Student: The target is the ribosomal-protein-alanine N-acetyltransferase from Beutenbergiaceae, with this sequence: MWPTRITDGRLELRPLRRRDFREWNELRRRNAAWLQPWEATVPPTEGRPAMTFGQWIRESNRAARAGQSRPWAVWLEGRLVGQVTVTGITRGSLSSAAIGYWISRDVAGRGITPRAVALAVDDCFGTLGLHRVEINIRPENAASLRVVAKLGLRDEGVRKAYLHIQGHWADHRTFAITAEEVTGTMVERLEANLAAAAAAAAAAAAVPAAPEPREIPGS

The starting minibinder is: SEEEVRAALAALAQLVVLLDREGATDKQLEAFVELVKKRQKEKGKPLTAKEVEEVYQEFVEEQKKQ

In silico complex, binder last:
């Protein structure tokens, strides 16, 4: 069903509406330089006509209602802060989708993106009934790599010249997870991973130093 | 004891998740864990769950001042 929304505390995933144009434009302009090195582009040979924001919203909703995508916007306490987009939904033997995401620089590093992506993956495995989700990340994009690390996705290697970015085809690392690898929800997995990392750090610091071993005389 | 250490680590884990849900930055989460580690070093042994909660309250109050 589309449109729809997902809420988790201060965070809401819901699609953009035509009336979000001003907030969307301001957010995009403010973040253009921060996001441009990582965003997929369309090569000139594809010949896509420019779309207005309203046309883009209508097309995005049509594709989502047809089960081809899920274009979530990320809202923090009612403020637009980013996007999580489910694309490449493929049924049948593959039963998979890809997820792309971005967050505004002013709220980066606050755990928003991993949680938003976790909610989107839970929607993929639950409502959409998909088997697999993947995230494709430029190797140089440390912020995006931290997101998949927090979620505990498997590294499946490098796809050479995978997506078009800034006029060229760029390598991407592929990370993936399947529904059967997740106990409970992805949100629960995210929180368990955070908890485990903190506990491990504190436990390691609590271990006393081992006694210095005696030297063994010339044996 | 092992049960006391497990309880302390469970309390730490719950508080880290709580801070994350409340919007703490990655640096703030790291700072909280580092404060717990610092207090353990000062004590010379692992903190109790109650002591971890006390460190959490101290941390939250310090964050409110700035």
């Amino acid at each position: 069903m589309w449109p729809t929304r997902i809420t988790d505390g201060r965070l809401e995933l819901r699609p953009l509406r035509r009336r979000d144009f001003r907030e969307w434009n301001e957010l995009r302009r403010r973040n253009a330089a921060w996001l441009q090195p990582w965003e997929a582009t369309v090569p000139p040979t594809e010949g896509r006509p420019a779309m207005t924001f309203g046309q883009w919203i209508r097309e995005s909703n049509r594709a989502a209602r047809a089960g081809q995508s899920r274009p979530w916007a990320v809202w923090l306490e009612g403020r637009l802060v980013g996007q999580v987009t489910v694309t490449g939904i493929t049924r049948g033997s593959l039963s998979s989708a890809a997820i792309g995401y971005w967050i505004s620089r002013d709220v980066a590093g606050r755990g928003i993106t991993p949680r938003a992506v976790a909610l989107a993956v839970d929607d993929c495995f639950g409502t959409l009934g998909l088997h697999r989700v993947e995230i494709n990340i430029r190797p140089e994009n440390a912020a995006s790599l931290r997101v998949v690390a927090k979620l505990g996705l498997r590294d499946e290697g490098v796809r050479k010249a995978y997506l078009h970015i800034q006029g060229h085809w760029a390598d991407h690392r592929t990370f993936a997870i399947t529904a059967e690898e997740v106990t409970g929800t992805m949100v629960e997995r995210l929180e368990a991973n955070l908890a485990a990392a903190a506990a491990a750090a504190a436990a390691a610091a609590a271990v006393p130093a081992a006694p210095e071993p005696r030297e063994i005389p010339g044996s | 004891s092992e049960e006391e250490v497990r309880a302390a680590l469970a309390a730490l884990a719950q508080l880290v998740v709580l801070l994350d849900r409340e919007g703490a930055t990655d640096k703030q989460l790291e700072a909280f864990v580092e404060l717990v580690k610092k207090r353990q070093k000062e004590k010379g042994k692992p903190l109790t769950a109650k002591e971890v909660e006390e460190v959490y309250q101290e941390f939250v109050e310090e964050q409110k001042k700035q």

Tutor: All the structures and outcomes we discuss are computed, and none is measured.

Student: What does A13->V/D26->H/Q40->W do?

Tutor: Computed binding goes down sharply, and the variant cannot be placed reliably. In the starting binder, A13 rests against target A195, while Q40 hydrogen-bonds to the backbone of target A202 and touches A206. Binder D26 has a backbone hydrogen bond with target G109 and a salt bridge to K150. Histidine gives up that negative charge and the other mutations add bulk, but their effects cannot be separated.

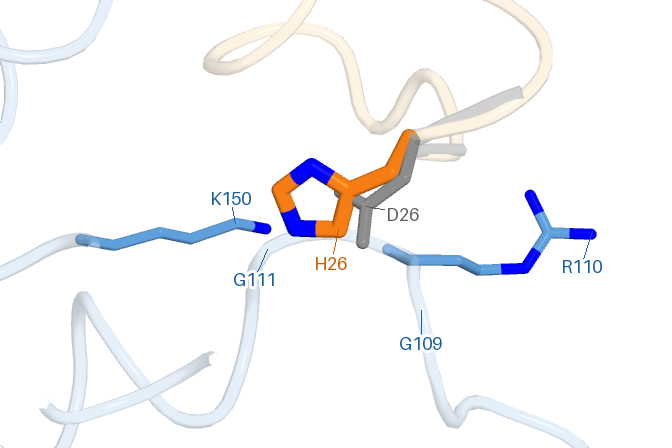
D26->H laid onto the starting pose near target G109, R110, G111 and K150, with the old side chain gray, the new one orange and target residues blue. Each close-up shows one of several predicted models, with close polar atoms joined by dashes; a bond that most other predictions lack is treated as absent in the text.

Student: What about V17->H/R21->K/K37->M?

Tutor: This is a far poorer predicted binder, with no dependable pose. Binder V17 originally touches target E191, R21 forms a salt bridge with that same glutamate, and K37 lies against target A205. Disturbing both partners of E191 may be costly, though no single mutation can be blamed.

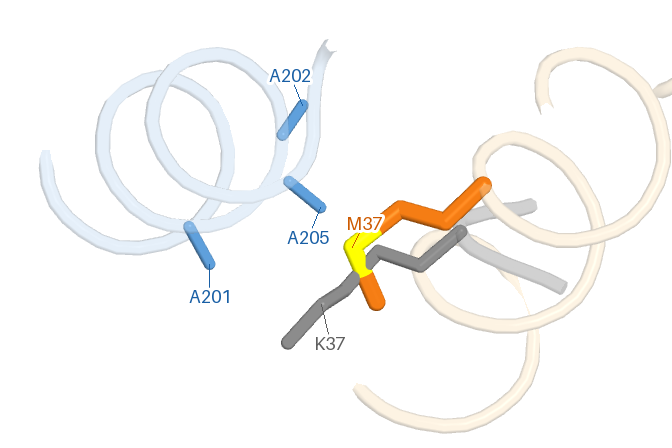
K37->M beside target A201, A202 and A205.

Student: And V17->F/A24->Y/Q40->I?

Tutor: Predicted binding is greatly reduced, and the binder's position becomes uncertain. Aromatic rings replace V17 and the loop residue A24, which only grazes target G109 and R110. Isoleucine also lacks the side-chain amide of Q40. Crowding or a lost hydrogen bond could be responsible.

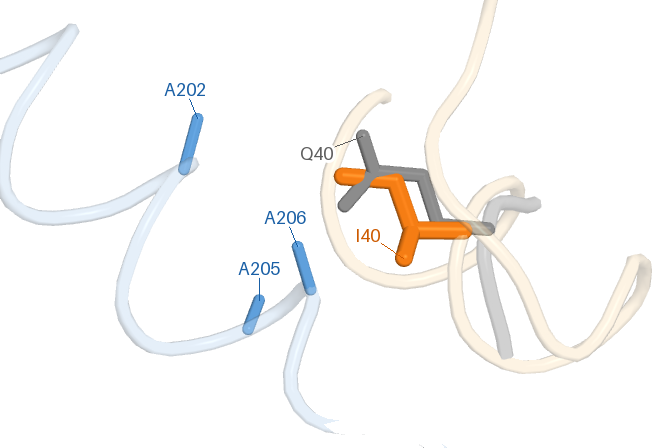
Q40->I beside target A202, A205 and A206.

Student: How does E22->D/V33->W/Q40->V fare?

Tutor: The modelled interface deteriorates badly, leaving no trustworthy arrangement. Binder E22 is only marginally near target R10, but V33, in the second helix, sits against target A198, where tryptophan may not fit. Q40 again loses its amide, so there are competing explanations.

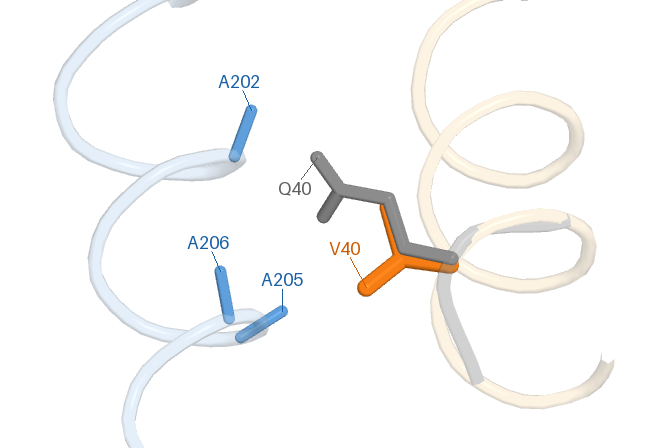
Q40->V laid onto the starting pose near target A202, A205 and A206.

Student: What happens with V16->L alone?

Tutor: It is predicted to impair binding severely, and no clear pose emerges. V16, in the binder's first helix, meets target A198. Leucine is also hydrophobic but reaches farther and branches differently, which suggests that shape matters here.

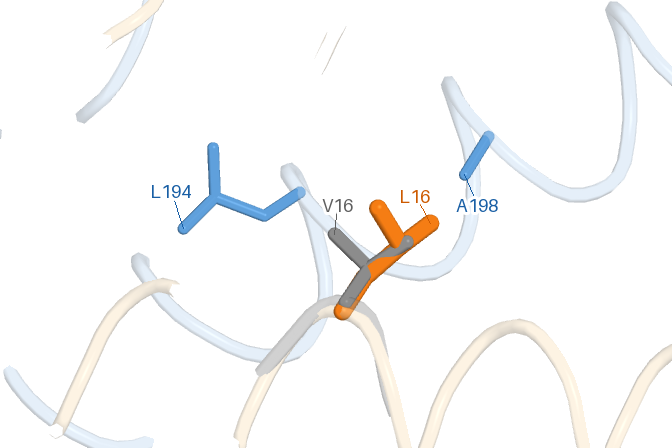
V16->L laid onto the starting pose near target L194 and A198.

Student: And E22->Q?

Tutor: Computed binding falls steeply, without a reliable pose. The mutation removes a negative charge from the end of the first helix, but E22 scarcely reaches target R10. The contacts do not explain so large a loss.

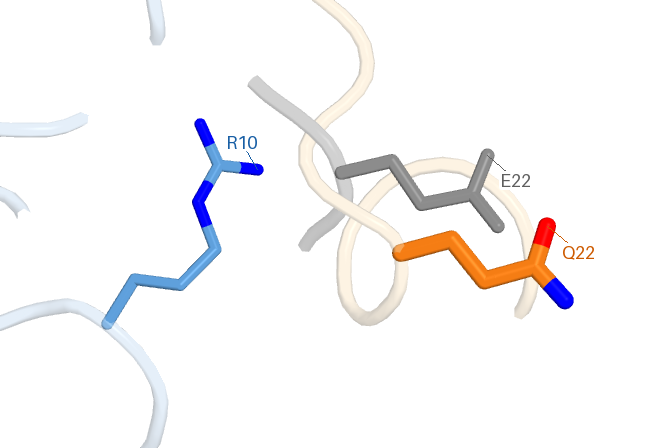
E22->Q near target R10.

Student: What comes of R21->K/V33->A/K37->E?

Tutor: The variant is a much poorer predicted binder and has no settled placement. Lysine keeps the charge of R21 but offers target E191 a different bonding geometry. Alanine leaves less side chain to cover target A198, and glutamate reverses the charge beside A205. Any of these could contribute.

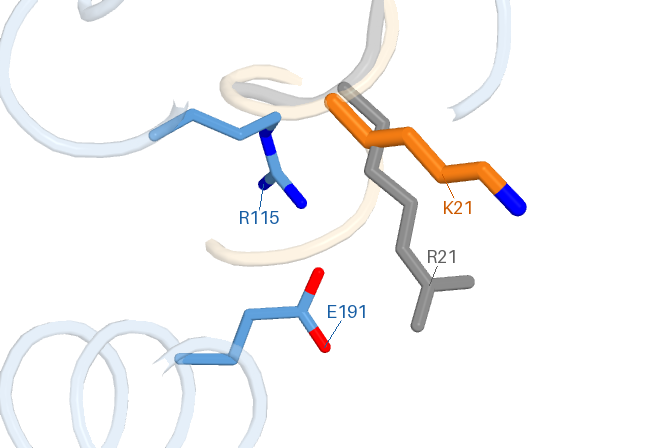
R21->K laid onto the starting pose near target R115 and E191.

Student: What does R21->I do by itself?

Tutor: Predicted binding is strongly reduced, again with an uncertain pose. Binder R21 sits near the like charge of target R115, and isoleucine would remove that repulsion. It also cannot form the salt bridge to target E191, which I infer matters more.

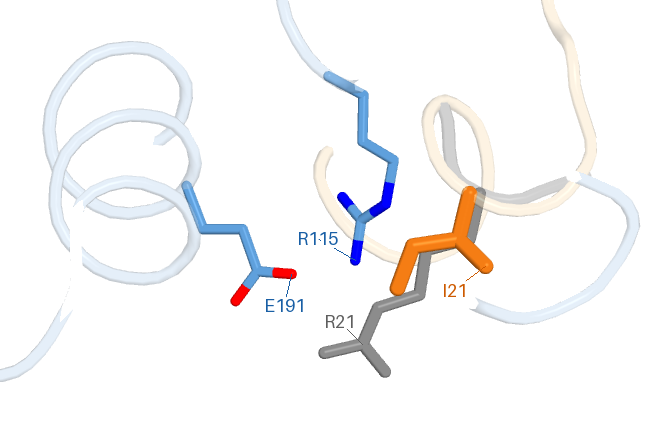
R21->I near target R115 and E191.

Student: How about V16->I?

Tutor: It is predicted to impair binding, though less than leucine. I16 keeps the contact with target A198 and adds L194, but binder L9 loses touch with target A203. Both larger side chains do worse than valine, so extra volume here may displace the helix.

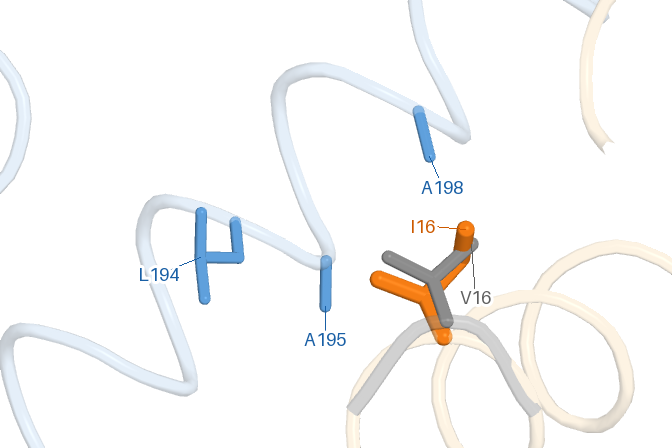
V16->I near target L194, A195 and A198.

Student: And L9->W?

Tutor: The modelled interface deteriorates markedly, and the binder finds no convincing position. L9, early in the first helix, lies across target A199 and A203. Leucine appears to suit this alanine surface, whereas a broad, rigid indole may hold the helices apart.

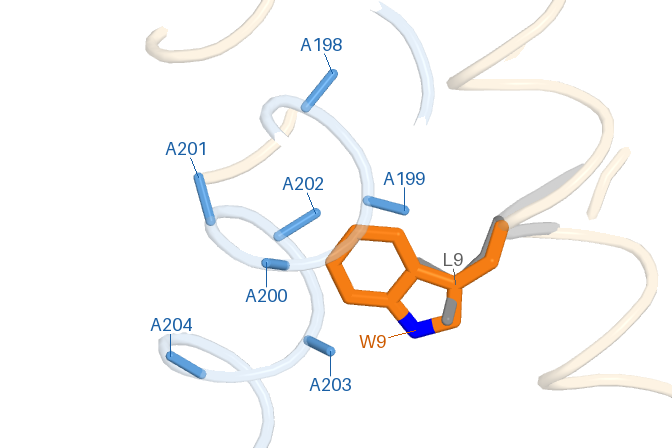
L9->W laid onto the starting pose beside target residues A198 through A204.

Student: What is the result of D20->Y?

Tutor: Predicted binding is improved, and this variant becomes the incumbent. Binder D20, in the first helix, formed a salt bridge with target R115 and touched L194. Tyrosine gives up the salt bridge but hydrogen-bonds to the backbone of target G111 and nestles against G111, R115, L190, E191 and L194. Elsewhere, binder L12 loses its contact with target A198, and binder G23 its backbone hydrogen bond to target R110. The ring and its hydroxyl seem to fill this site well enough to outweigh those losses.

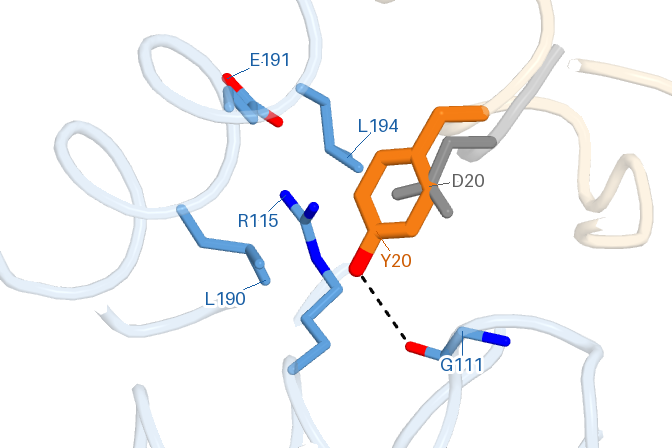
D20->Y among target G111, R115, L190, E191 and L194.

Student: What does A8->G/A10->K/L18->K do to that incumbent?

Tutor: Computed binding goes up, so all three join Y20 in the new incumbent. None of these first-helix positions touches the target consistently, before or after, although binder L12 regains target A198. The effect may be indirect, but the contacts do not show how it arises or which mutation matters.

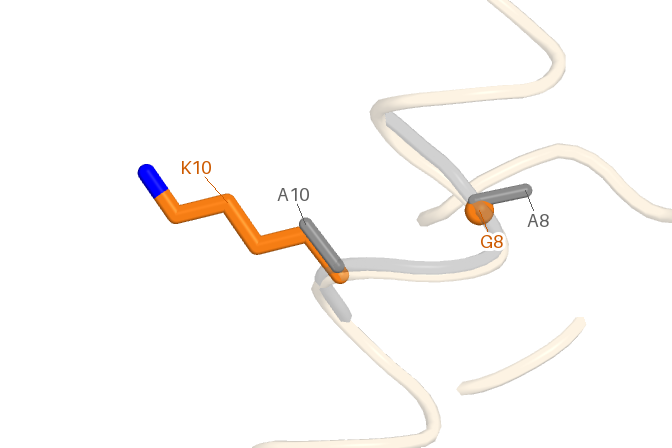
A8->G and A10->K, with no target residue close enough to be drawn.

Student: And V17->T?

Tutor: This is a poorer predicted binder than the incumbent. T17 still touches target E191, and binder R21 gains close contact with that glutamate, but binder L12 loses target A198. Threonine resembles valine in shape, so swapping a methyl for a hydroxyl may be unfavorable in this packed spot.

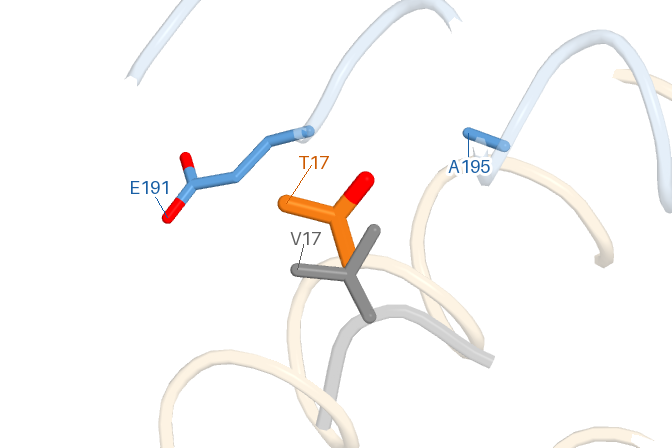
V17->T near target E191 and A195.

Student: What about L9->K?

Tutor: Predicted binding is reduced. In the incumbent, L9 covers target A199, A202 and A203, whereas lysine makes no lasting contact. Binder K37 picks up target A202, but L12 again loses A198. These alanines offer a charge no partner, so together with the tryptophan result, this points to a medium-sized hydrophobic residue.

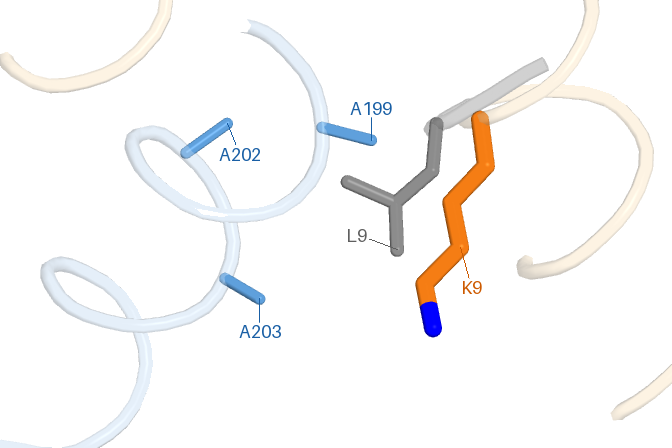
L9->K beside target A199, A202 and A203.

Student: How does A13->G turn out?

Tutor: The modelled interface improves, making this the incumbent. Binder A13 rested against target A195. Glycine hardly reaches it, but binder V17 now does. Glycine usually costs helix stability, yet removing the methyl may let the helices settle closer. That fits the earlier loss with valine here, although that variant carried other mutations.

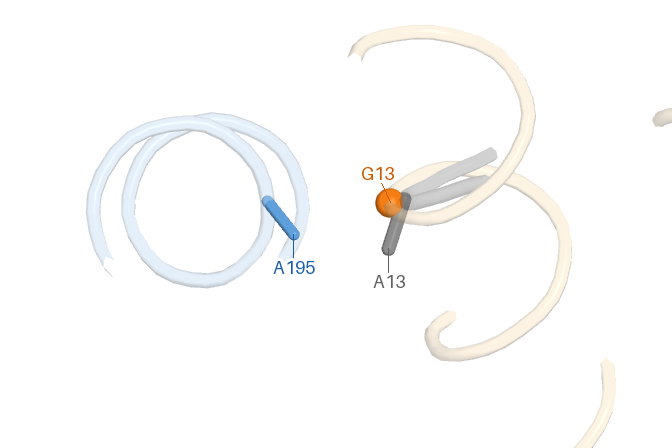
A13->G beside target A195.

Student: Which design is best overall?

Tutor: The one carrying A8->G/A10->K/A13->G/L18->K/D20->Y. It is a far better predicted binder than the start, and its interface is modelled with confidence. Its sequence is: SEEEVRAGLKALGQLVVKLYREGATDKQLEAFVELVKKRQKEKGKPLTAKEVEEVYQEFVEEQKKQ

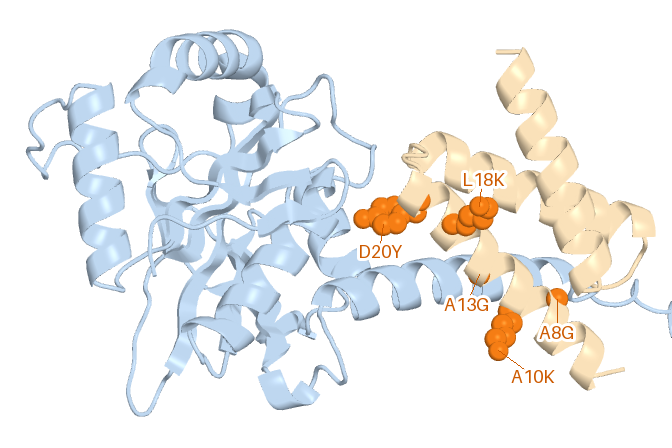
The whole final complex, with the target pale blue, the binder pale orange and side chains that differ from the start as orange spheres.

Student: So what does this target want from a binder?

Tutor: The predictions favor a close fit along the target's alanine-rich helix. Binder L9 covers target A199, A202 and A203, while L12, V16 and V33 gather around A198. Leucine is preferred at 9, valine at 16 and 17, and glycine at 13, opposite target A195.

Added bulk pays at binder position 20, where tyrosine lies against target L194 and E191 and, in the final design, hydrogen-bonds to both R115 and the G111 backbone. Beside it, arginine is favored at 21 for its salt bridge to target E191.

The design also retains binder D26 against target G109 and K150, T25 against R110, K37 against A205, Q40 bonded to the A202 backbone, and P46 against A206. Of these, D26, K37 and Q40 were changed only in combinations, and T25 and P46 never, so their individual importance is uncertain.

The predictions argue against larger side chains at binder position 16, tryptophan or lysine at 9, threonine at 17, and replacing R21 or E22 with the uncharged residues tried, though the sensitivity of E22 remains unexplained.